# Fitting a nanobody to an acidic helical surface

An acidic protein surface poses a problem of balance: a binder must cover its exposed hydrocarbon without stranding the neighboring carboxylates, which are costly to strip of water. The acyl carrier protein of Myxococcus xanthus presented such a site, largely helical, with aliphatic and aromatic side chains among aspartates and glutamates. All structures and binding effects described here came from computation, not from measurement.

Target sequence: MCDIVKLIVKDHSGADFESITPEARLIEDLGMDYLDHIEFVMDLEDTFVIEIPDEEAEKIITVGDACDYVIKNLPD

Starting nanobody: QVQLVESGGALVQPGGSLRLSCAASGFTVSRAVSRWYRQAPGKEREWVAGMAPRRGSTSYEDSVKGRFTISRDDARNTVYLQMNSLKPEDTAVYYCNVFYRGEYWGQGTQVTVSS

Folding the sequences together gives this model.
């Protein structure tokens, strides 16, 4: 699951895949702006068939946060 | 029903090139994460290349970087793997994989690199 999330992160950030580590911050480290982050969240919702309410999306700061959310909300 | 049909596997000489195709039906490839895997005899299946949905950002396993290119033709709903500078260690069954609201695998296509 996290390999899929990392590909989507690359798609919205333009960062090198090697720099997309669990600790990397989506905005501060990987160069997403606010719109990129919104679009990234929408792609996660569509790809995994999950809901990410605005208050939960605000807590997705790092690549690891996104992976953890997806794994928790799509346990199969 | 979702179907993935790989084709293009062949016997090629070292240094040769080959293009694999993965024709998809039952979903739109531009909305899926597309991946290629391979499995050599006696080894575990390993990831080779991946492509994000929509914008299509790509990533590659280190041993194939610069030699292999994943691509997509949205009009034909098909994913490709262009393999250049082939080596004997590239010999494997190659599998197409997509993830979009579920994971789907093709049946595989055999690539053999031998003199």
């Amino acid at each position: 699951m996290c390999d899929i999330v990392k590909l989507i992160v690359k798609d919205h950030s333009g960062a090198d895949f090697e720099s997309i580590t669990p600790e990397a911050r989506l905005i501060e480290d990987l160069g997403m702006d606010y719109l990129d982050h919104i679009e990234f969240v929408m792609d996660l919702e569509d790809t995994f068939v999950i809901e990410i309410p605005d208050e939960e999306a605000e807590k997705i700061i790092t690549v690891g946060d996104a992976c953890d959310y997806v794994i928790k909300n799509l346990p199969d | 029903q979702v179907q993935l049909v790989e084709s293009g596997g062949a016997l090629v000489q070292p240094g040769g090139s080959l293009r694999l195709s993965c024709a998809a039906s039952g979903f739109t490839v531009s909305r899926a994460v597309s991946r290629w895997y391979r499995q050599a005899p006696g080894k575990e299946r390993e990831w080779v290349a991946g492509m994000a949905p929509r914008r299509g950002s790509t990533s590659y396993e280190d041993s194939v970087k610069g030699r292999f290119t994943i691509s997509r033709d949205d009009a034909r709903n098909t994913v490709y793997l262009q393999m250049n500078s082939l080596k004997p260690e590239d010999t494997a069954v190659y599998y197409c994989n997509v993830f979009y609201r579920g994971e789907y695998w093709g049946q595989g296509t055999q690539v053999t690199v031998s003199s």

Residues were numbered sequentially along each chain, not by an antibody convention. In the starting model, the binder's CDR1 met target D3, I4 and D46, its CDR2 lay around target D11, and its CDR3 reached target M1 and the stretch from D46 to V49. Every mutation was in the binder, and each mutant was compared with the parent sequence, the best design up to that point.

## 1. R35E, S57R and Y100P

The mutant combining R35E, S57R and Y100P ranked worse and was discarded. It could not be placed reliably on the target. In the parent, R35 had paired with target D3, while S57 and Y100 had hydrogen-bonded to target D11 and D46. Charge repulsion or lost hydrogen bonds could have contributed, but the mutations were not separated.

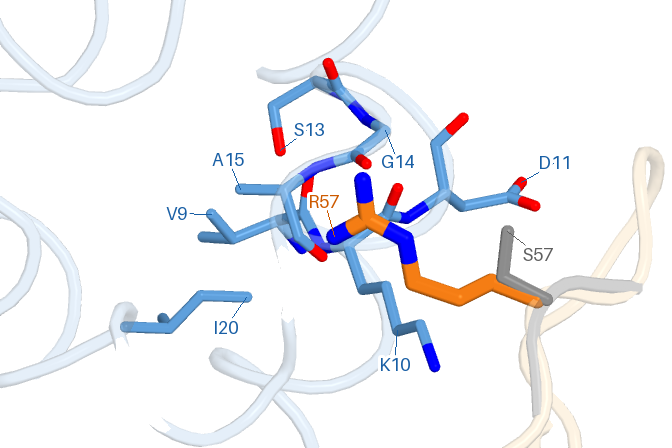
S57R, laid onto the earlier pose near target K10 and D11, with the old side chain gray, the new one orange and target residues blue. Here and below, any dashes link polar atoms that lie close in one sampled model; the text goes by what most predictions agree on, which may be fewer bonds.

## 2. R101Q

R101Q left predicted binding essentially unchanged, and the parent was retained. Glutamine gave up the salt bridge and hydrogen bond to target D46, but kept the backbone pairing with target T47 and the contact with V49. The positive charge at this CDR3 position therefore appeared dispensable.

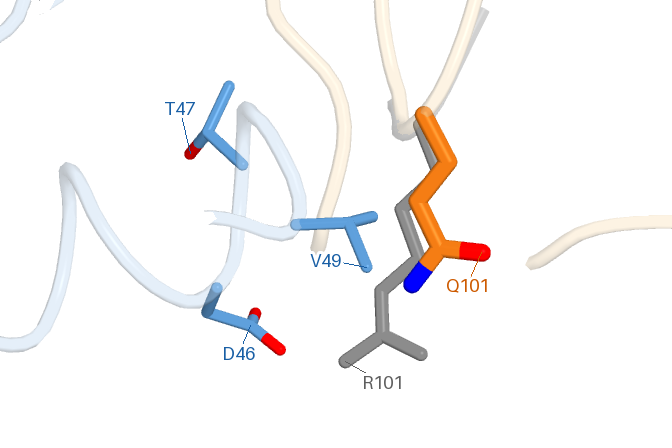
R101Q beside target D46, T47 and V49.

## 3. V33I

V33I was computed to be unfavorable and was dropped. Valine in CDR1 had rested against target I4, whereas the isoleucine mutant had no dependable binding geometry. The extra carbon may have crowded the interface, although no contacts were available to show this.

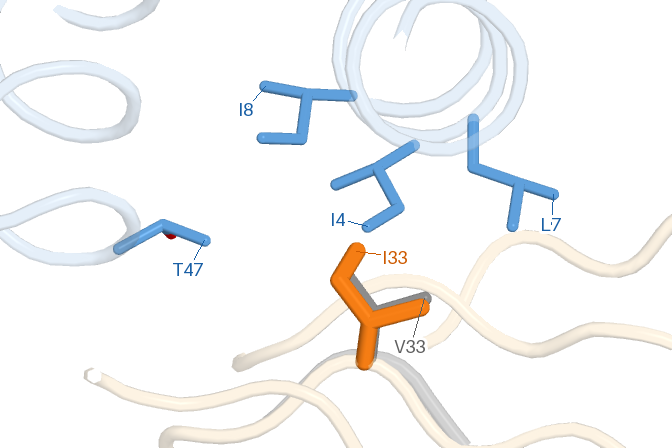
V33I near target I4, L7, I8 and T47.

## 4. P53G

P53G produced a large predicted gain and became the parent sequence. Proline had leaned on target I8, while glycine made no persistent contact. Elsewhere, binder A52 left target L7, V33 and R35 both reached it, and framework W47 met target F17. Removing the rigid ring from CDR2 probably let the surrounding surfaces settle together.

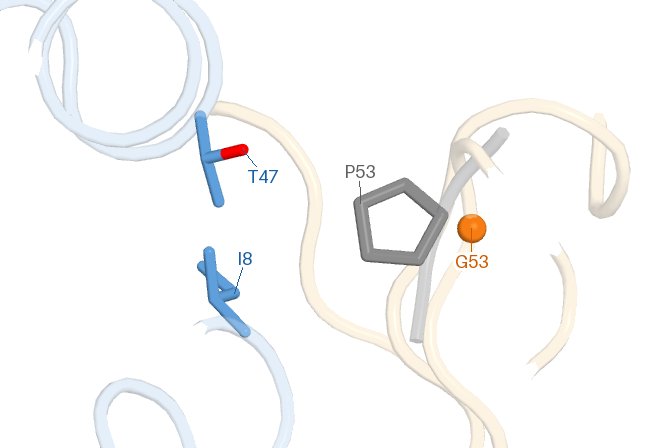
P53G with target I8 and T47.

## 5. V33Y, S59M and R101Q

Together, V33Y, S59M and R101Q were predicted to destabilize the complex greatly, so the parent stood. Y33 added target T47 to its neighbors, M59 exchanged target K10 for K6 and L7, and Q101 lacked the salt bridge. Meanwhile, binder R35 lost target L7, and A52 and R55 lost contacts with target D11. As R101Q alone had been neutral, the bulkier residues were the likelier cause.

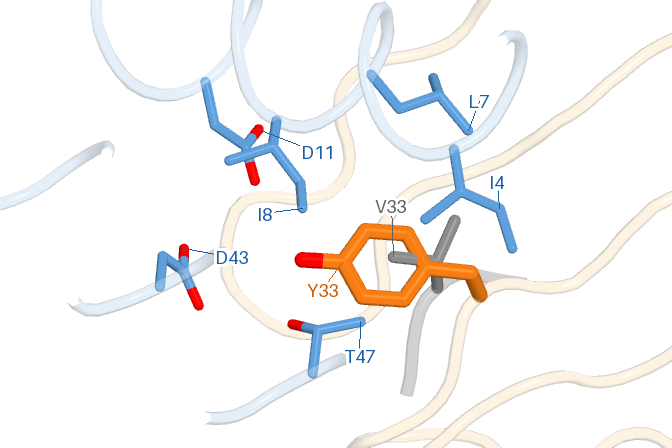
V33Y among target I4, L7, I8 and T47.

## 6. R55Y

With R55Y, predicted binding was stronger, and the mutation was carried forward. Tyrosine preserved this CDR2 position's contacts with target D11, replaced the salt bridge to target E39 with a hydrogen bond, and added contact with target H12. A ring bearing a hydroxyl could plausibly cover more surface while still satisfying the carboxylate.

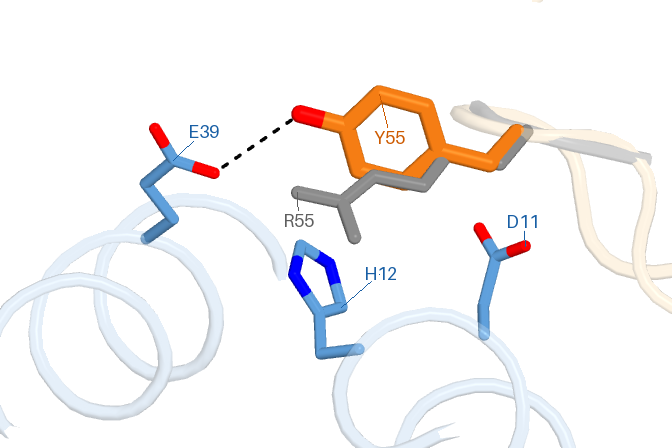
R55Y beside target D11, H12 and E39.

## 7. R35Y, S59W and F99N

R35Y, S59W and F99N jointly gave a large predicted loss and were rejected. No trustworthy complex emerged. The mutations removed the charge facing target D3, enlarged the residue beside target F17, and put a polar amide in place of the ring covering target M1, I4, T47 and F48. Any of these might have been responsible.

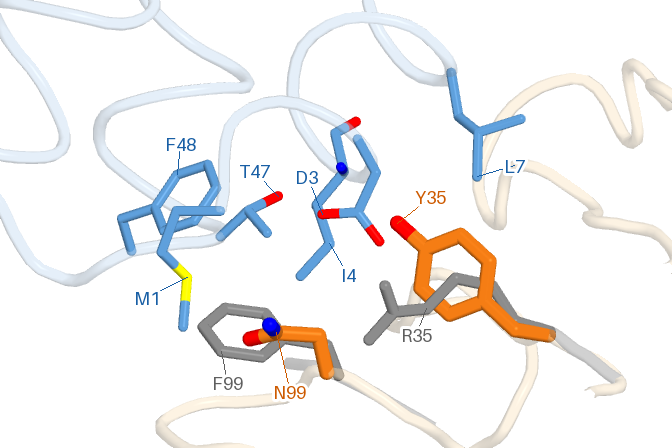
F99N and R35Y, laid onto the earlier pose near target M1, D3, I4 and F48.

## 8. R54I

The R54I mutant ranked about level with the parent and was not adopted. Isoleucine kept the backbone hydrogen bond to target D11 and touched target D43. Binder R31 gained bonds to target D43 and T47, while Y55 lost target H12. These shifts may have canceled, and arginine did not seem essential here.

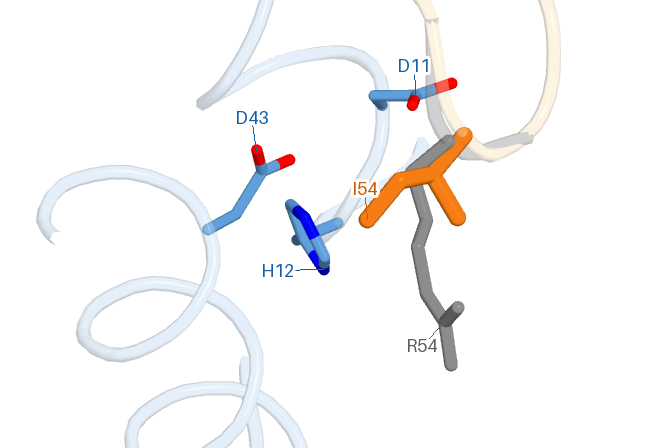
R54I near target D11, H12 and D43.

## 9. G53T

G53T ranked far worse, so glycine stayed. Both residues only grazed target D11. Binder R54 gained a salt bridge to target D43 and Y55 lost target H12, but these changes hardly explained so large an effect. The loop may have needed a backbone conformation that glycine adopts more easily.

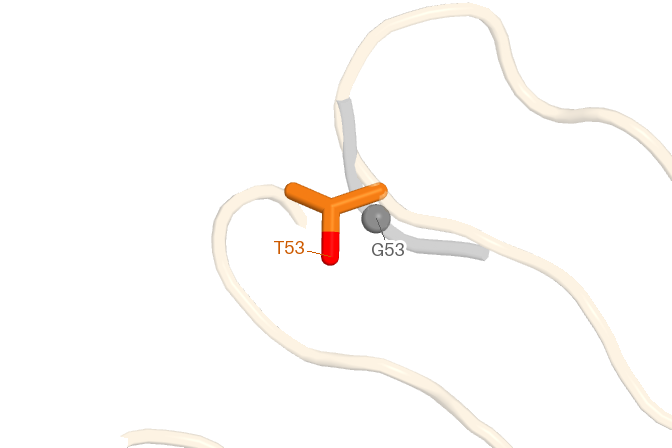
G53T, with no target residue near enough to be drawn.

## 10. F99I

Predicted binding was much weaker with F99I, which was set aside. Isoleucine still touched target I4, T47 and F48 but no longer reached M1. Binder V33 and R35 also lost target L7, and W47 lost target F17. Hydrophobicity alone was evidently insufficient; the broad ring may have helped seat the whole nanobody.

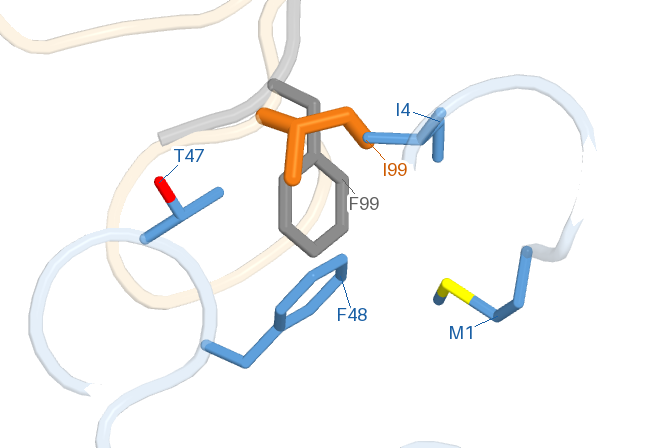
F99I against target M1, I4, T47 and F48.

## 11. R35H, G50M and G56Y

The combination of R35H, G50M and G56Y was computed to be highly unfavorable and was abandoned. Its position on the target was uncertain. Histidine replaced the arginine paired with target D3, and large side chains replaced glycines next to target L7 and D11. Crowding was plausible, but could not be assigned to any one mutation.

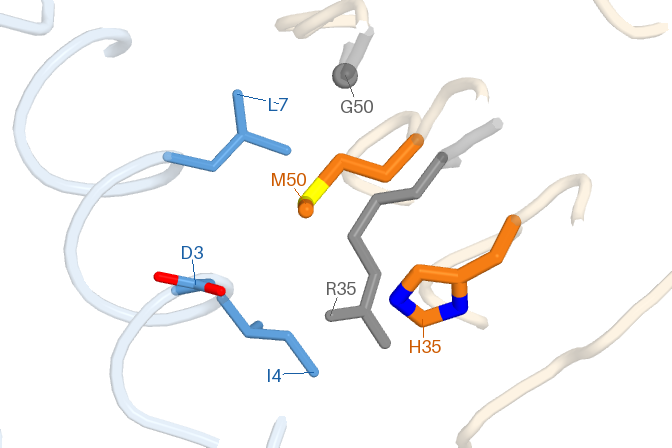
R35H and G50M near target D3, I4 and L7.

## 12. Y55F

Y55F brought a predicted loss, and tyrosine was kept. Phenylalanine maintained the contacts with target D11 but lost both the hydrogen bond to target E39 and the contact with H12. Because only a hydroxyl had been removed, a polar group on the ring appeared useful in this acidic neighborhood.

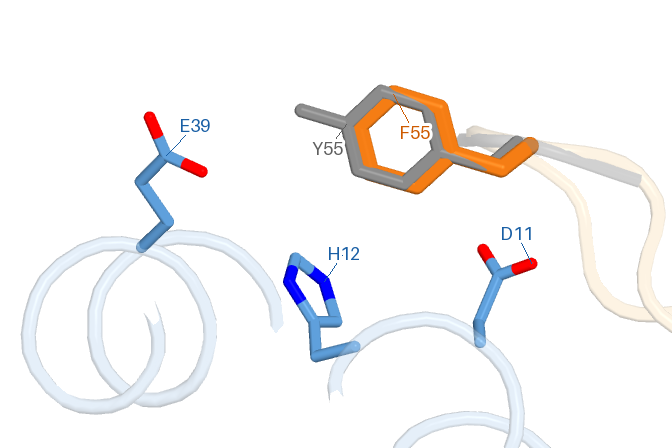
Y55F beside target D11, H12 and E39.

## 13. G50S

G50S was predicted to destabilize the complex markedly and went no further. Serine, like glycine, only brushed target L7. Binder A52 regained L7, but R35 lost it, V33 lost target I8, and W47 lost target F17. Even a small side chain here seemed to disturb the close fit of the surrounding residues.

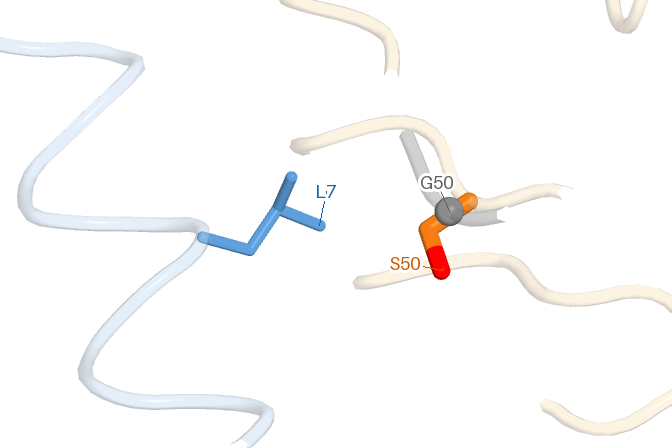
G50S next to target L7.

## 14. A52G, Y55H and R101Q

The mutant carrying A52G, Y55H and R101Q ranked better and became the parent sequence. G52 lay only lightly against target L7 and D11. H55 held D11 but lacked tyrosine's contacts with target H12 and E39, so a bond to E39 was not obligatory. Q101 hydrogen-bonded to target D46 in place of the salt bridge, and binder R54 gained contact with target D43. No mutation could be credited individually.

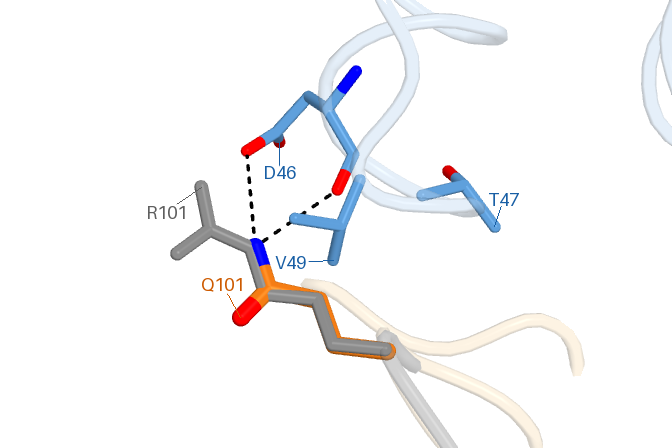
R101Q with target D46, T47 and V49.

## 15. G52L

G52L caused a large predicted loss and was rejected. Glycine had sat just off target L7 and D11, and the leucine mutant yielded no reliable arrangement. A position that had accommodated glycine and alanine probably lacked room for a branched side chain.

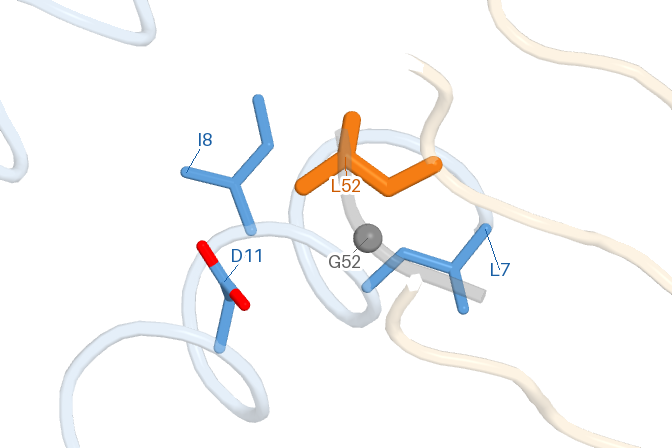
G52L near target L7, I8 and D11.

## 16. G52A, H55R and Y100R

With G52A, H55R and Y100R, predicted binding was far weaker, and the parent remained. A52 contacted target D11, and the new arginines formed salt bridges to target E39 and D46. However, Y100's contact with target T47 disappeared, as did hydrogen bonds from binder R54 to D11 and Q101 to D46. Added charge pairs apparently did not compensate, though the individual effects were unresolved.

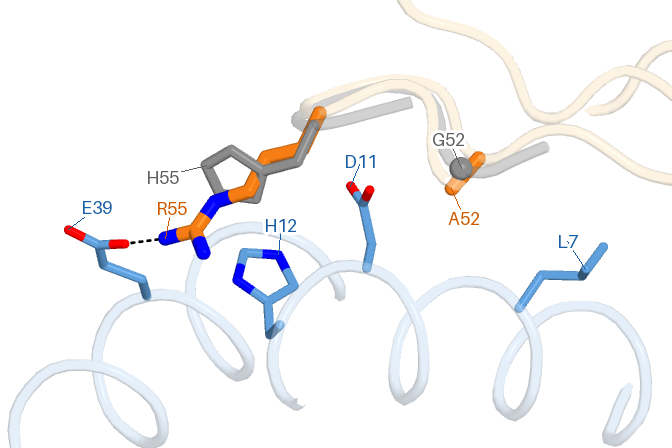
H55R and G52A with target L7, D11, H12 and E39.

## 17. G53S, H55G and Q101R

G53S, H55G and Q101R together ranked much worse and were not retained. S53 hydrogen-bonded to target D11 and D43, and R101 recovered its salt bridge to target D46. G55 kept only its backbone bond to D11, while binder R54 traded D11 and D43 for D46. Given the earlier neutral exchange at 101, the CDR2 mutations were the stronger suspects.

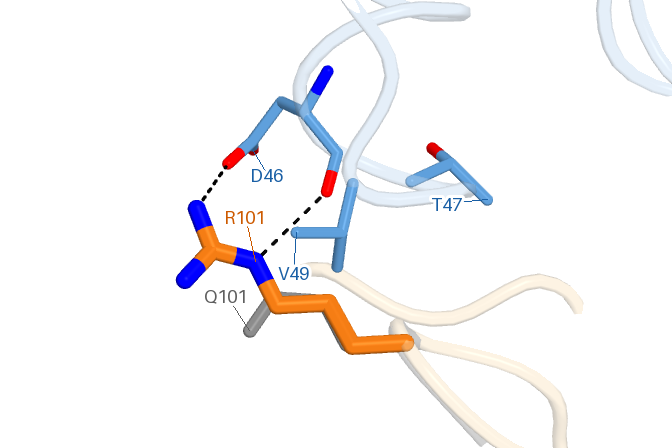
Q101R beside target D46, T47 and V49.

## 18. H55L, G56S and S59T

The set H55L, G56S and S59T was computed to be unfavorable and was dropped. All the new residues preserved their predecessors' contacts with target D11 or F17. Binder G53 and S57 gained hydrogen bonds to D11, but R54 lost target D11 and D43, and Q101 lost a bond to target D46. These mixed changes identified no single cause.

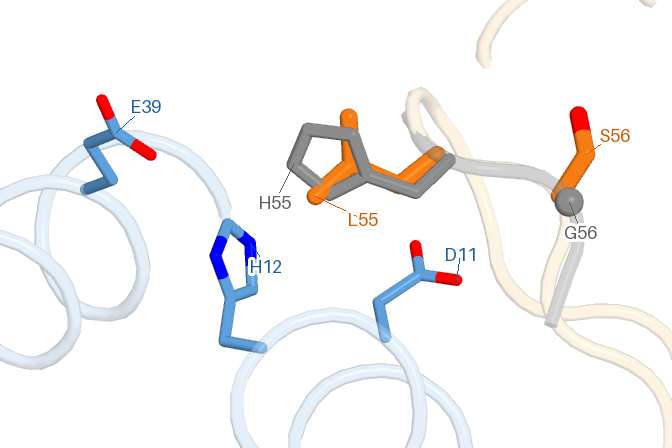
H55L and G56S near target D11, H12 and E39.

## 19. G53A, R54P and S59P

G53A, R54P and S59P were predicted to destabilize the complex severely, leaving the parent in place. A53 gained a backbone hydrogen bond to target D11, and P59 added contacts with target L7 and K10. P54, having no amide hydrogen, lost its backbone bond to D11 and only skimmed target H12 and D43. Restricting the loop may have outweighed the new contacts.

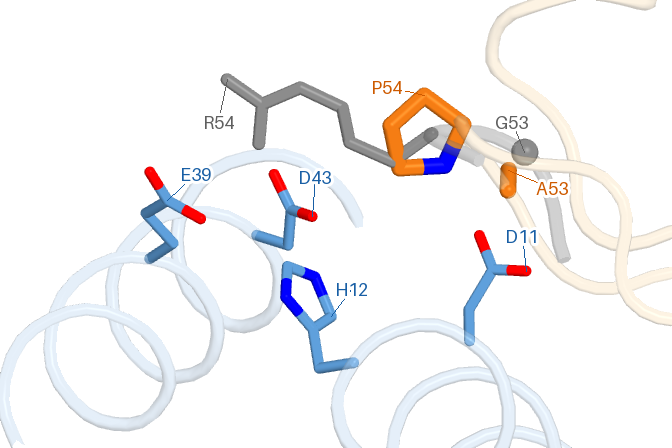
R54P and G53A with target D11, H12, E39 and D43.

## The final design

The best design was mutant 14, which differed from the start by A52G, P53G, R55H and R101Q. It ranked far better than the starting nanobody, and its interface was predicted with confidence.

Final sequence: QVQLVESGGALVQPGGSLRLSCAASGFTVSRAVSRWYRQAPGKEREWVAGMGGRHGSTSYEDSVKGRFTISRDDARNTVYLQMNSLKPEDTAVYYCNVFYQGEYWGQGTQVTVSS

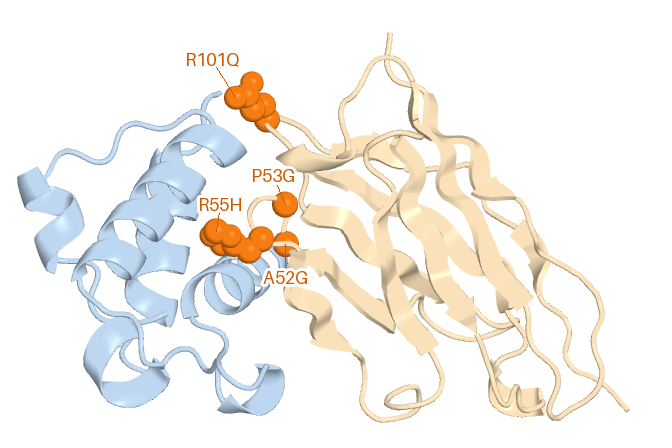
The whole final complex, with the target pale blue, the binder pale orange and the side chains that differ from the start as orange spheres.

## What the predictions favored

The predictions favored a close fit over the target's hydrophobic residues. Binder V33 and R35 covered target I4 and L7, with V33 also reaching I8, and W47 and S59 met target F17. F99 spanned target M1, I4, T47 and F48, where its aromatic ring was much preferred to isoleucine. Enlarging V33 was disfavored.

Target D11 was the polar center, held by backbone hydrogen bonds from binder residues 54 to 57 and by the S57 hydroxyl. This loop did best with glycine at 50 and 53, a very small residue at 52, and a polar ring, tyrosine or histidine, at 55. At the target's D46 and T47, Y100 and Q101 supplied hydrogen bonds without charge, and position 101 accepted either glutamine or arginine.

The changes to avoid were added bulk at the small CDR2 positions, loss of the ring at 99, and extra salt bridges bought at the expense of fit. Despite the target's acidity, the predictions favored complementary shape and well-placed hydrogen bonds over additional positive charge.